Q: A phenylalanine sits between a proline and a methionine on a loop of the target, small nuclear ribonucleoprotein G from Amniota. What does an antibody Fv need to bind there?

The target sequence is: MSKAHPPELKKFMDKKLSLKLNGGRHVQGILRGFDPFMNFVIDECVEMATSGQQNNIGMVVIRGNSIIILEALELV

The starting Fv is: VH: QVQLVQSGAEVKKPGASVKVSCKAFGYTFTTFPIHWVRQAPGQGLEWVGWIMPKIGFTNYAQKFQGRVTMTRDTSISTAYMELSRLRSDDTAVYYCARLQDPDEGGPAFKYWGQGTMVTVSS VL: DIQMTQSPSSVSASVGDRVTIACRASQSLYSYYNWYQQRPGKAPQLLIYAASSLQSGVPSRFSGSGSGTDFTLTINSLQPEDFATYYCQQMGYDLNTFGGGTKLEIK

Backbone model:
């Protein structure tokens, strides 16, 4: 299979993302920033419950270490 | 105690690549980014980029975009910086560095490797 | 582009003198400002973080101050071990810029 480039975080700024977090939690939102300690500011954050229910959370800070999978939901 | 130990000096010809390693001790490797900073002889400090070891995210200074690749092996708590298409002005000491803990205050490079001299000459 | 202008580039001083080193950032944007000391042949060492906070173990003769875009490092009563090169740094999430350095030499 082809080699994947290491993901470059600045390409995801202001993009709508899907984030799979520790403990099976799943959120979507817009990456607005990150700090030197790898805290991510996610705007318009929505938690995707396994039931299909979507819980609006607003603007949140997510620790980078809690992210298992990060995917862009729009063109990067 | 947190400690960063780097690979030994390298001598390379123009056009080659170099891969410098930085092995971390005394903390959970995946919890902090590893930064790379270089210093040409008699010159100041120049930030190259960072890698976040858990999922491999990187952030490179614009000057190095397209020539630097940062990777890691979490099983041996080691970060790598590879610089390709070397030129004589890439001759420098390359340091890895880690931030202080968040509860110690704001972000600053508290921990540094000993440095790796990379010499590029024909 | 973000730049850190550090002055002077060198200073010659005697033991016991007071020395002040200045840095100016071209922009003041959600950033952290740090100071480092580097002895010849050694890695830099953190002195001051968050503009004015002393790193643990750093002697109290070192102090940092400033706000906005203008920052200073002051060394009161210079000691022989203080002859080194000093760097300021502006750090943010997509921003890591060092000043050009100030070499502090014995007179």
């Amino acid at each position: 299979m082809s080699k994947a480039h290491p993901p470059e975080l600045k390409k995801f700024m202001d993009k709508k993302l899907s984030l799979k977090l520790n403990g099976g939690r799943h959120v979507q939102g817009i990456l607005r920033g990150f700090d030197p300690f790898m805290n991510f500011v996610i705007d318009e954050c929505v938690e995707m419950a396994t039931s299909g229910q979507q819980n609006n959370i607003g603007m949140v800070v997510i620790r980078g270490n809690s992210i298992i999978i990060l995917e862009a939901l729009e063109l990067v | 105690q947190v400690q960063l130990v780097q690979s030994g000096a390298e001598v390379k010809k123009p056009g080659a690549s170099v891969k410098v390693s930085c092995k971390a001790f005394g903390y959970t490797f995946t919890t902090f980014p590893i930064h790379w900073v270089r210093q040409a002889p008699g010159q100041g400090l120049e930030w190259v980029g960072w890698i976040m070891p858990k999922i491999g995210f990187t952030n490179y200074a614009q000057k190095f975009q397209g020539r630097v690749t940062m990777t890691r092996d979490t099983s041996i708590s080691t970060a790598y910086m590879e610089l390709s298409r070397l030129r004589s002005d890439d001759t420098a000491v390359y340091y890895c560095a880690r931030l202080q803990d968040p509860d110690e205050g704001g972000p600053a490079f508290k921990y540094w490797g000993q440095g790796t001299m990379v010499t590029v000459s024909s | 582009d973000i730049q850190m202008t550090q002055s002077p580039s060198s200073v010659s001083a005697s033991v016991g003198d007071r020395v002040t080193i200045a840095c100016r950032a071209s922009q003041s944007l959600y950033s952290y400002y740090n100071w480092y000391q580097q002895r010849p042949g050694k890695a830099p060492q953190l002195l001051i973080y968050a503009a004015s906070s002393l790193q643990s173990g750093v002697p109290s003769r070192f102090s940092g101050s400033g706000s906005g875009t203008d920052f200073t490092l002051t060394i009161n009563s210079l000691q022989p071990e203080d002859f080194a090169t000093y760097y300021c740094q502006q750090m943010g999430y997509d921003l890591n810029t060092f000043g050009g350095g100030t070499k502090l030499e014995i007179k």

A: All the structures and binding effects here are computed, not measured. H: and L: mark the binder's heavy and light chains, target residues have no prefix, and numbering runs sequentially along each chain.

Q: I'm worried H:F57→M, in CDR-H2, might wreck binding. Should I be?

A: The starting design has no reliable pose, so the phenylalanine's contacts are unknown. But no, predicted binding improves, and this becomes the best design so far. The methionine nestles against P7, E8, L9, F12 and L70. Its flexible chain probably fits this largely hydrophobic patch better than a rigid ring.

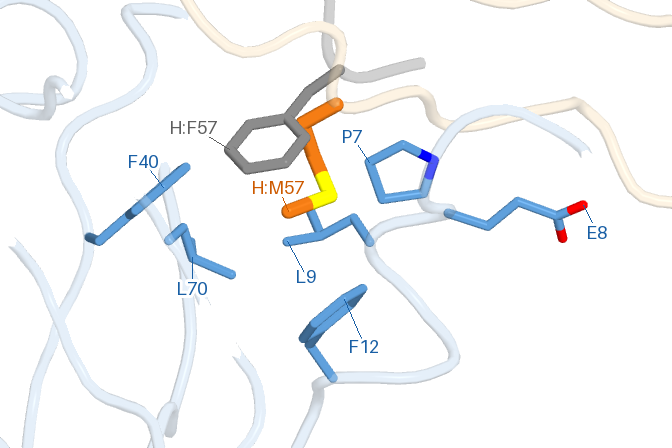
H:F57→M near P7, L9, F12 and L70, with the old side chain gray, the new one orange and target residues blue. These views use one predicted model apiece and draw its polar contacts as dashes; the discussion ignores those that don't recur across predictions.

Q: H:P102, in CDR-H3, rests against F37. If we introduce H:P102→E, should we expect improvement?

A: No, expect no meaningful change, so proline stays. The glutamate keeps the F37 contact, hydrogen-bonds to N39 and forms a salt bridge with R63. It also lies near the negatively charged D35, which may offset those gains.

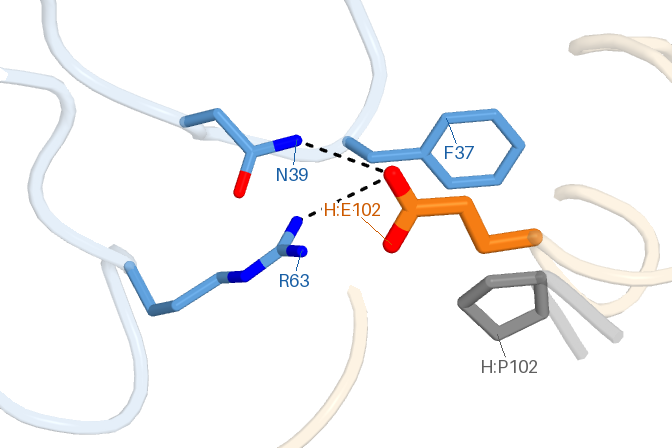
H:P102→E beside F37, N39 and R63.

Q: H:G105, in the same loop, only grazes F37. Is H:G105→F predicted to beat the best design so far?

A: No, it is a large step backward, with no dependable pose. The loop may need glycine's flexibility or lack room for a ring.

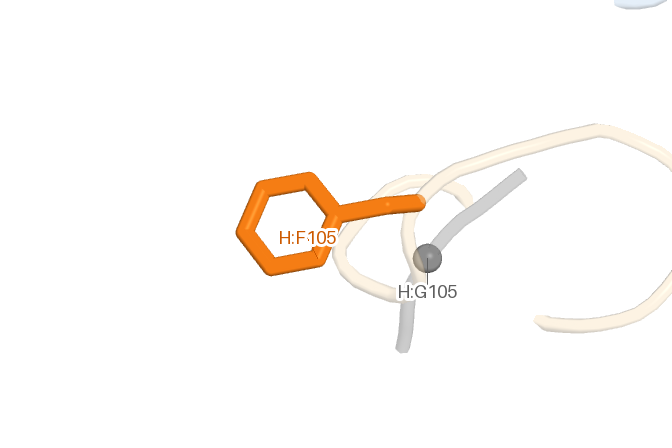
H:G105→F, with no target residue close enough to be drawn.

Q: H:P33 in CDR-H1 contacts M38, and L:G92 in CDR-L3 brushes P36. Should I worry about H:P33→D with L:G92→Y?

A: Yes, binding is predicted to worsen, and the binder's placement becomes uncertain. A charge beside M38 or extra bulk beside P36 could be responsible, but the pair doesn't separate them.

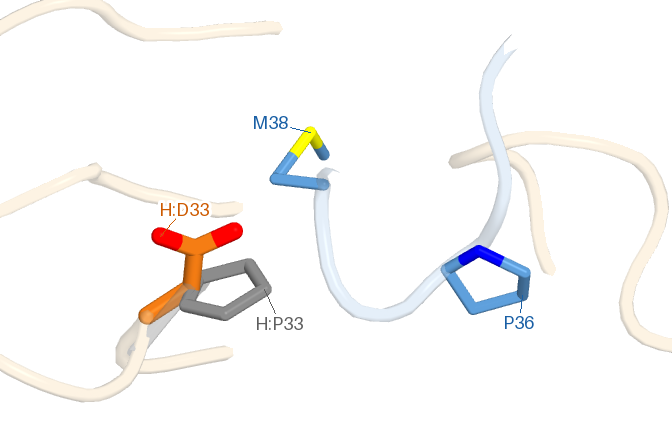
H:P33→D beside P36 and M38.

Q: H:P107, in CDR-H3, lies against P36 and F37. Should we expect H:P107→W to help?

A: No, expect a decline. No clear pose emerges, though tryptophan is plausibly too large for a spot where compact proline fits.

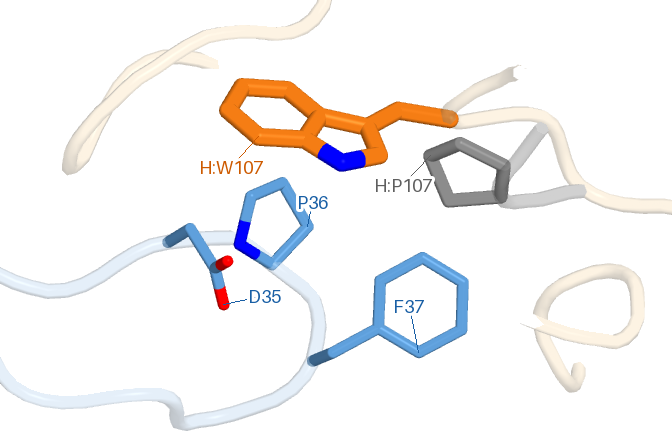
H:P107→W near D35, P36 and F37.

Q: L:S53 in CDR-L2 has no consistent target contact, while L:Y93 in CDR-L3 meets G33 and F34. Is L:S53→N with L:Y93→P a predicted improvement?

A: No, roughly equal, and neither is kept. The asparagine finds no steady partner either, and the proline retains contact with F34. The tyrosine ring seems dispensable.

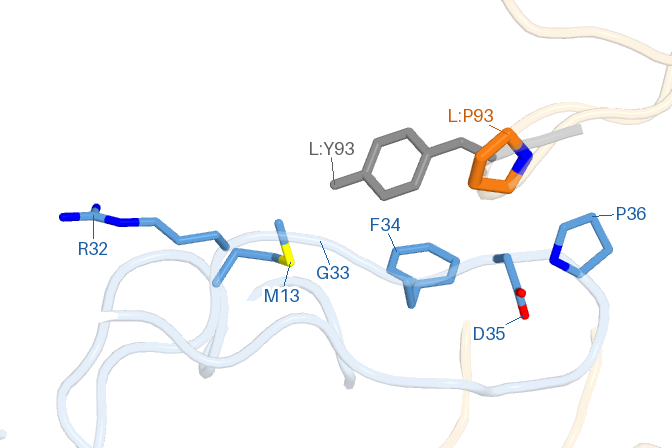
L:Y93→P near G33, F34 and P36.

Q: Could H:P33→A with L:Y93→P spoil binding, given the old residues' contacts with M38 and with G33 and F34, respectively?

A: No, the pair seems to leave predicted binding alone, and is not carried forward. Alanine still reaches M38, while the new proline just skims F34 and P36. A small neutral residue apparently suffices at H:33.

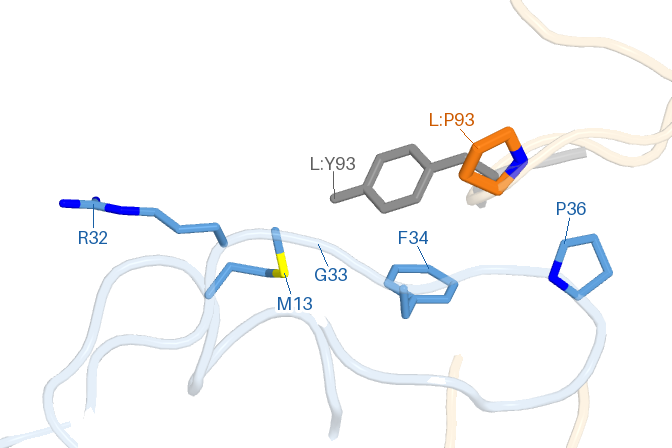
L:Y93→P with G33, F34 and P36 nearby.

Q: In CDR-H2, H:W50 touches L9, F34 and M38, and H:N59 hydrogen-bonds to K10. L:G92 lightly touches P36. Would H:W50→Y, H:N59→W and L:G92→F together improve things?

A: No, expect a steep decline, with no trustworthy pose. The smaller ring at H:50, loss of the K10 bond or crowding from the added rings could each contribute.

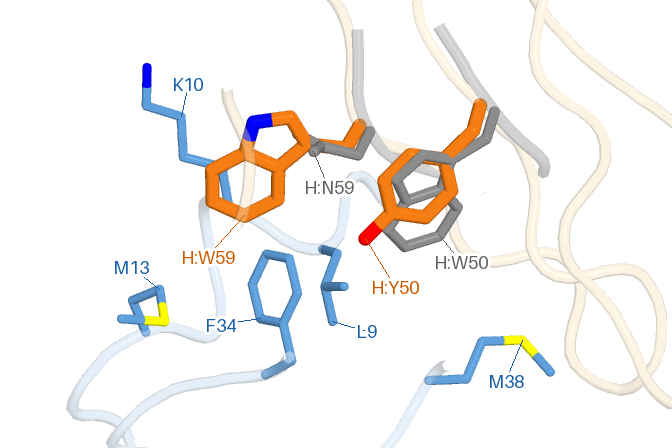
H:N59→W and H:W50→Y near L9, K10, F34 and M38.

Q: H:M57 contacts P7, E8, L9, F12 and L70, and L:Y93 contacts G33 and F34. Does H:M57→I with L:Y93→I come out ahead?

A: No, it is predicted to fall behind. H:I57 keeps L9 and L70 but loses P7, E8 and F12, and L:I93 touches only F34. Shorter, branched isoleucine may fill the patch less well than methionine, although the light-chain swap could share the blame.

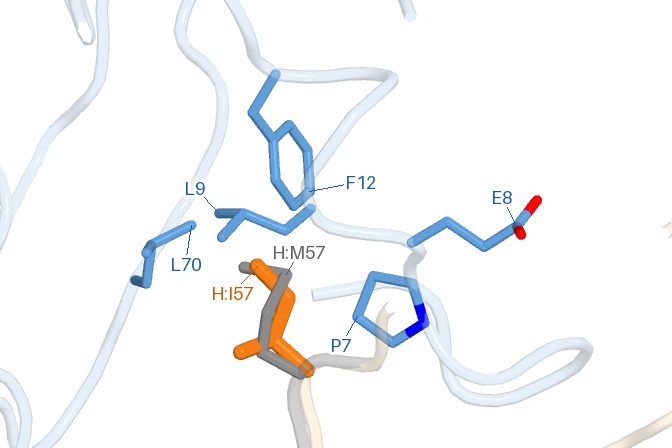
H:M57→I among P7, E8, L9, F12 and L70.

Q: H:G56, in CDR-H2, makes glancing contact with P6 and P7. Is H:G56→S cause for concern?

A: No, predicted binding is about the same, and glycine stays. Serine touches those prolines just as lightly, which suggests it adds little. Elsewhere, L:Y93 gains contact with D35 and H:T69 loses contact with P6.

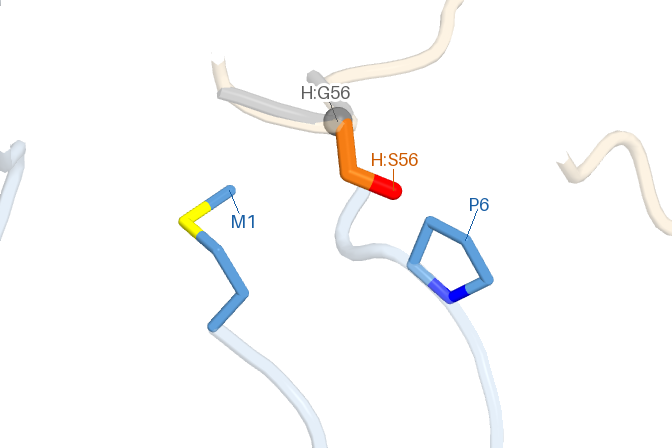
H:G56→S near M1 and P6.

Q: H:L99, in CDR-H3, presses against P36 and F37. With H:L99→V, should we expect a better binder?

A: No, expect a worse one, whose position is unresolved. Valine may be too short to support that target loop.

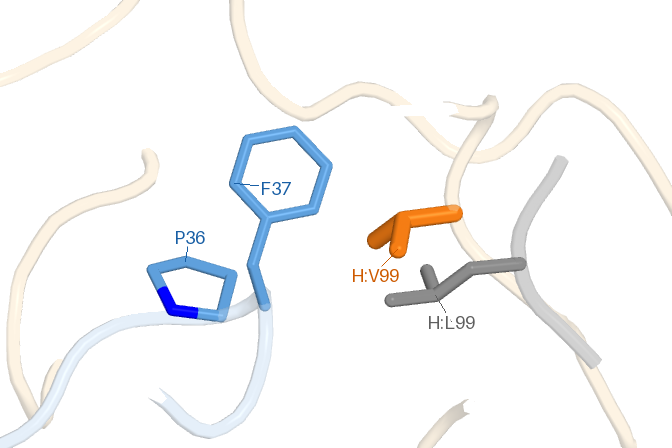
H:L99→V beside P36 and F37.

Q: What about H:N59→D with H:L99→I, changing the hydrogen-bond partner of K10 and that same leucine on P36 and F37? Is that a predicted advance?

A: No, a step backward. Aspartate forms a salt bridge with K10, but isoleucine holds only F37. H:W50 also loses L9, and H:M52 loses G64. The lost packing may outweigh the charge pair. As with valine, branching near the backbone could suit H:99 poorly, though neither swap is isolated here.

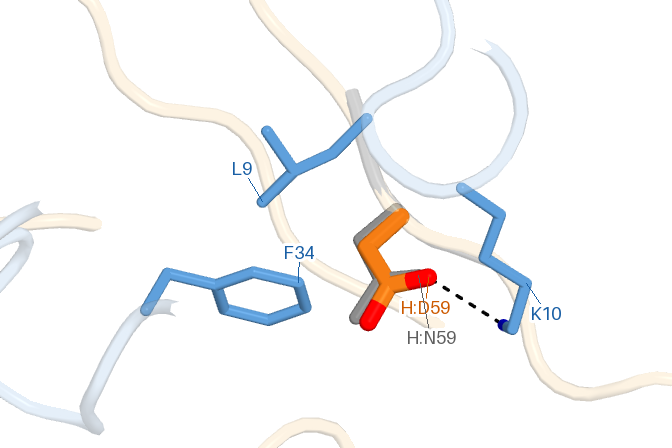
H:N59→D near L9, K10 and F34.

Q: I'm uneasy about H:P33→R, since that proline sits against M38. Should I be?

A: Yes, binding is predicted to worsen sharply, and the complex has no settled arrangement. A long, charged side chain probably cannot fit against this nonpolar surface.

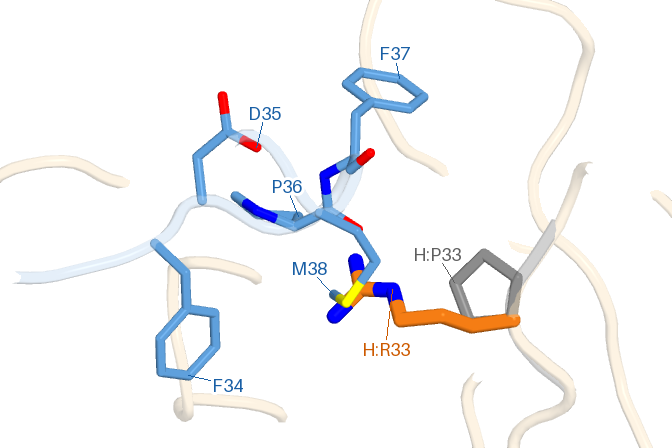
H:P33→R laid onto the earlier design's pose, near P36, F37 and M38.

Q: H:M52 in CDR-H2 contacts M38 and G64, and H:P102 contacts F37. Should H:M52→Q with H:P102→I improve the binder?

A: No, expect a large decline, with no reliable view of the new contacts. Polar glutamine may weaken the packing at M38, or isoleucine may reshape CDR-H3.

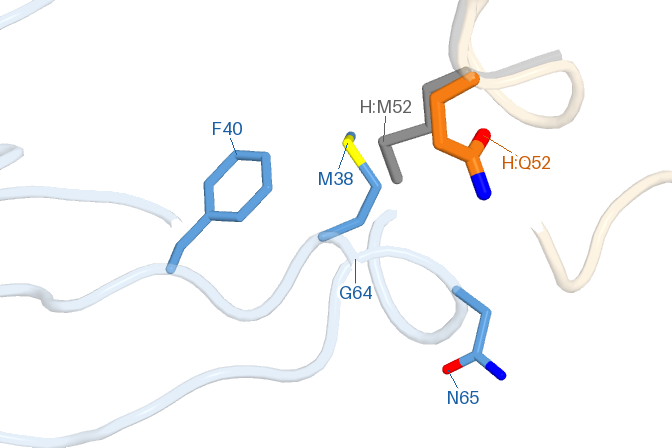
H:M52→Q near M38, F40, G64 and N65.

Q: H:K54, in CDR-H2, leans on N65 and hydrogen-bonds to its backbone and to N22. H:G106 grazes F37, and H:P107 meets P36 and F37. Are H:K54→W, H:G106→W and H:P107→W together a predicted gain?

A: No, a major setback, and the binder cannot be placed with confidence. H:P107→W is already unfavorable alone. The other rings may add crowding while sacrificing the lysine's hydrogen bonds.

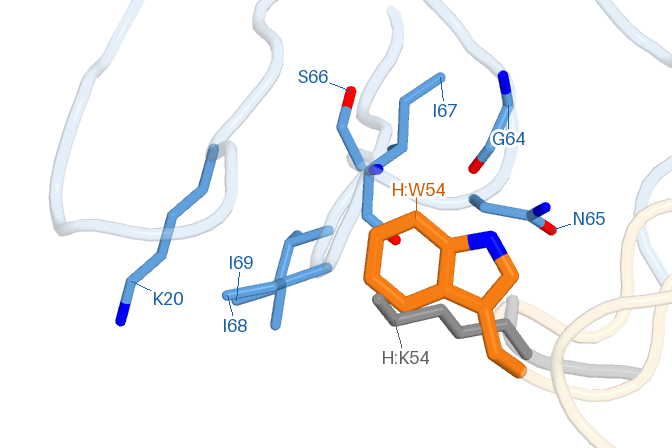
H:K54→W laid onto the earlier design's pose, near G64, N65 and I67.

Q: H:P102 rests on F37, and L:Y93 on G33 and F34. Might H:P102→E with L:Y93→G damage binding?

A: No, it is predicted to enhance it greatly, and both swaps enter the best design so far. Glutamate again touches F37, bonds to N39 and pairs with R63, with D35 nearby. Glycine only brushes F34, and H:M57 loses its E8 contact. Since the glutamate alone makes little difference, the glycine matters, perhaps by letting the loops settle with less bulk in the way. The contacts don't explain the size of the gain, and whether glycine would work alone is unknown.

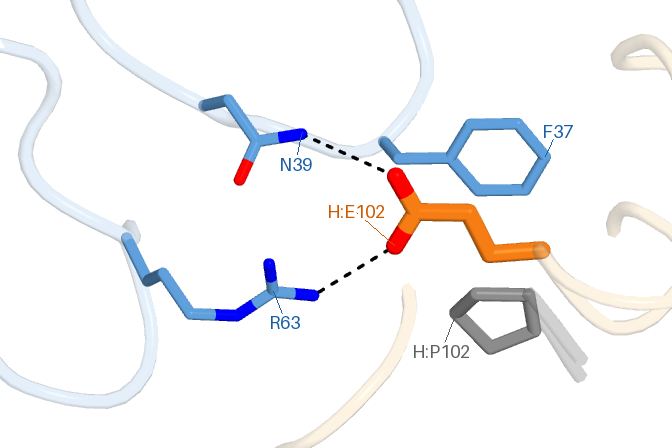
H:P102→E with F37, N39 and R63.

Q: H:F32 in CDR-H1 has no stable contact, H:P33 touches M38, and H:K54 now lies against N65 and bonds to its backbone. If we introduce H:F32→Y, H:P33→N and H:K54→N, should we expect improvement?

A: Yes, improvement is expected, and all three are carried forward. H:Y32 reaches F37, H:N33 keeps M38, and H:N54 hydrogen-bonds to the backbone of G64 and I67. H:M57 also regains E8, and L:Y32 meets P36. Fuller enclosure of the F37 loop and a short amide suited to backbone bonding may both help, but no single swap can take the credit.

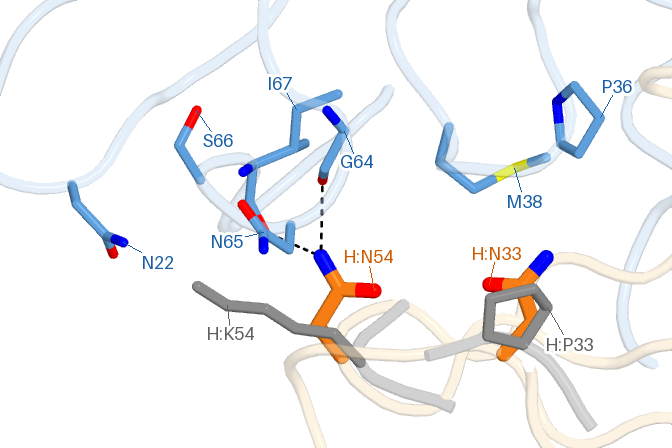
H:K54→N and H:P33→N near M38, G64, N65 and I67.

Q: H:N33 contacts M38, while H:E102 engages F37, N39 and R63 close to D35. Is restoring both prolines, H:N33→P and H:E102→P, predicted to improve on the best design so far?

A: No, it is far worse, and the pose becomes doubtful. Losing glutamate's polar bonds is a plausible cause, although the swap at H:33 may contribute. Earlier designs tolerate both prolines, so their effect seems to depend on the surrounding residues.

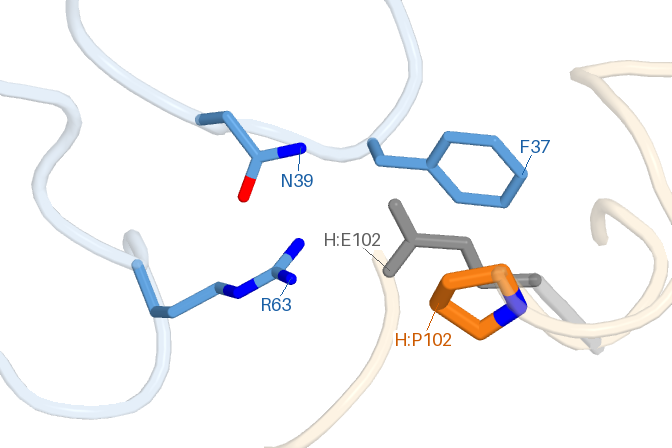
H:E102→P beside F37, N39 and R63.

Q: Which design comes out best overall?

A: The one carrying H:F32→Y, H:P33→N, H:K54→N, H:F57→M, H:P102→E and L:Y93→G. It is predicted to bind far better than the start, with a confidently modelled interface.

Its sequence is: VH: QVQLVQSGAEVKKPGASVKVSCKAFGYTFTTYNIHWVRQAPGQGLEWVGWIMPNIGMTNYAQKFQGRVTMTRDTSISTAYMELSRLRSDDTAVYYCARLQDEDEGGPAFKYWGQGTMVTVSS VL: DIQMTQSPSSVSASVGDRVTIACRASQSLYSYYNWYQQRPGKAPQLLIYAASSLQSGVPSRFSGSGSGTDFTLTINSLQPEDFATYYCQQMGGDLNTFGGGTKLEIK

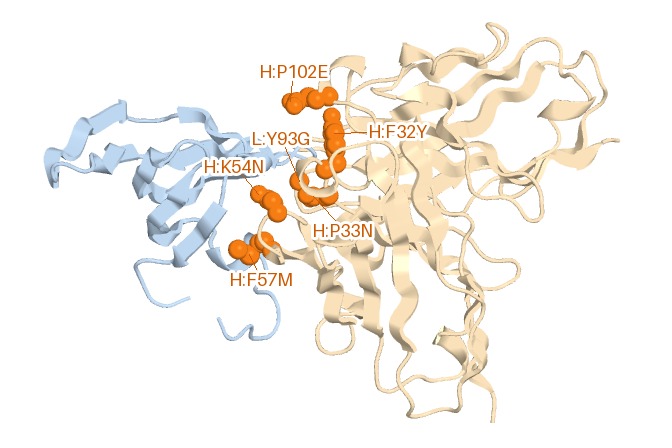
The whole final complex, with the target pale blue, the binder pale orange and side chains that differ from the start as orange spheres.

Q: What does this target want from a binder?

A: The predictions favor close packing around P36, F37 and M38. H:L99 and H:P107 cover P36 and F37, helped by H:Y32 on F37 and by L:Y32 and L:M91 on P36. M38 is met by H:W50, H:M52 and a small neutral residue at H:33. At the neighboring hydrophobic patch, they favor flexible methionine at H:57 against L9, F12 and L70, with H:I55 alongside on I67, I68 and L70.

Polar contacts border this packing: H:N54 bonds to the backbone of G64 and I67, H:T58 to the backbone of P7 and L9, and H:E102 to N39 and R63. The asparagine is favored as part of a combination, and the glutamate in company with glycine at L:93.

The predictions disfavor large rings at H:105 and H:107, arginine at H:33 and valine at H:99. Less certainly, because they come paired with other swaps, they also disfavor aspartate at H:33 and isoleucine at H:57 or H:99. A new salt bridge does not by itself ensure better predicted binding, especially when packing is lost along with it.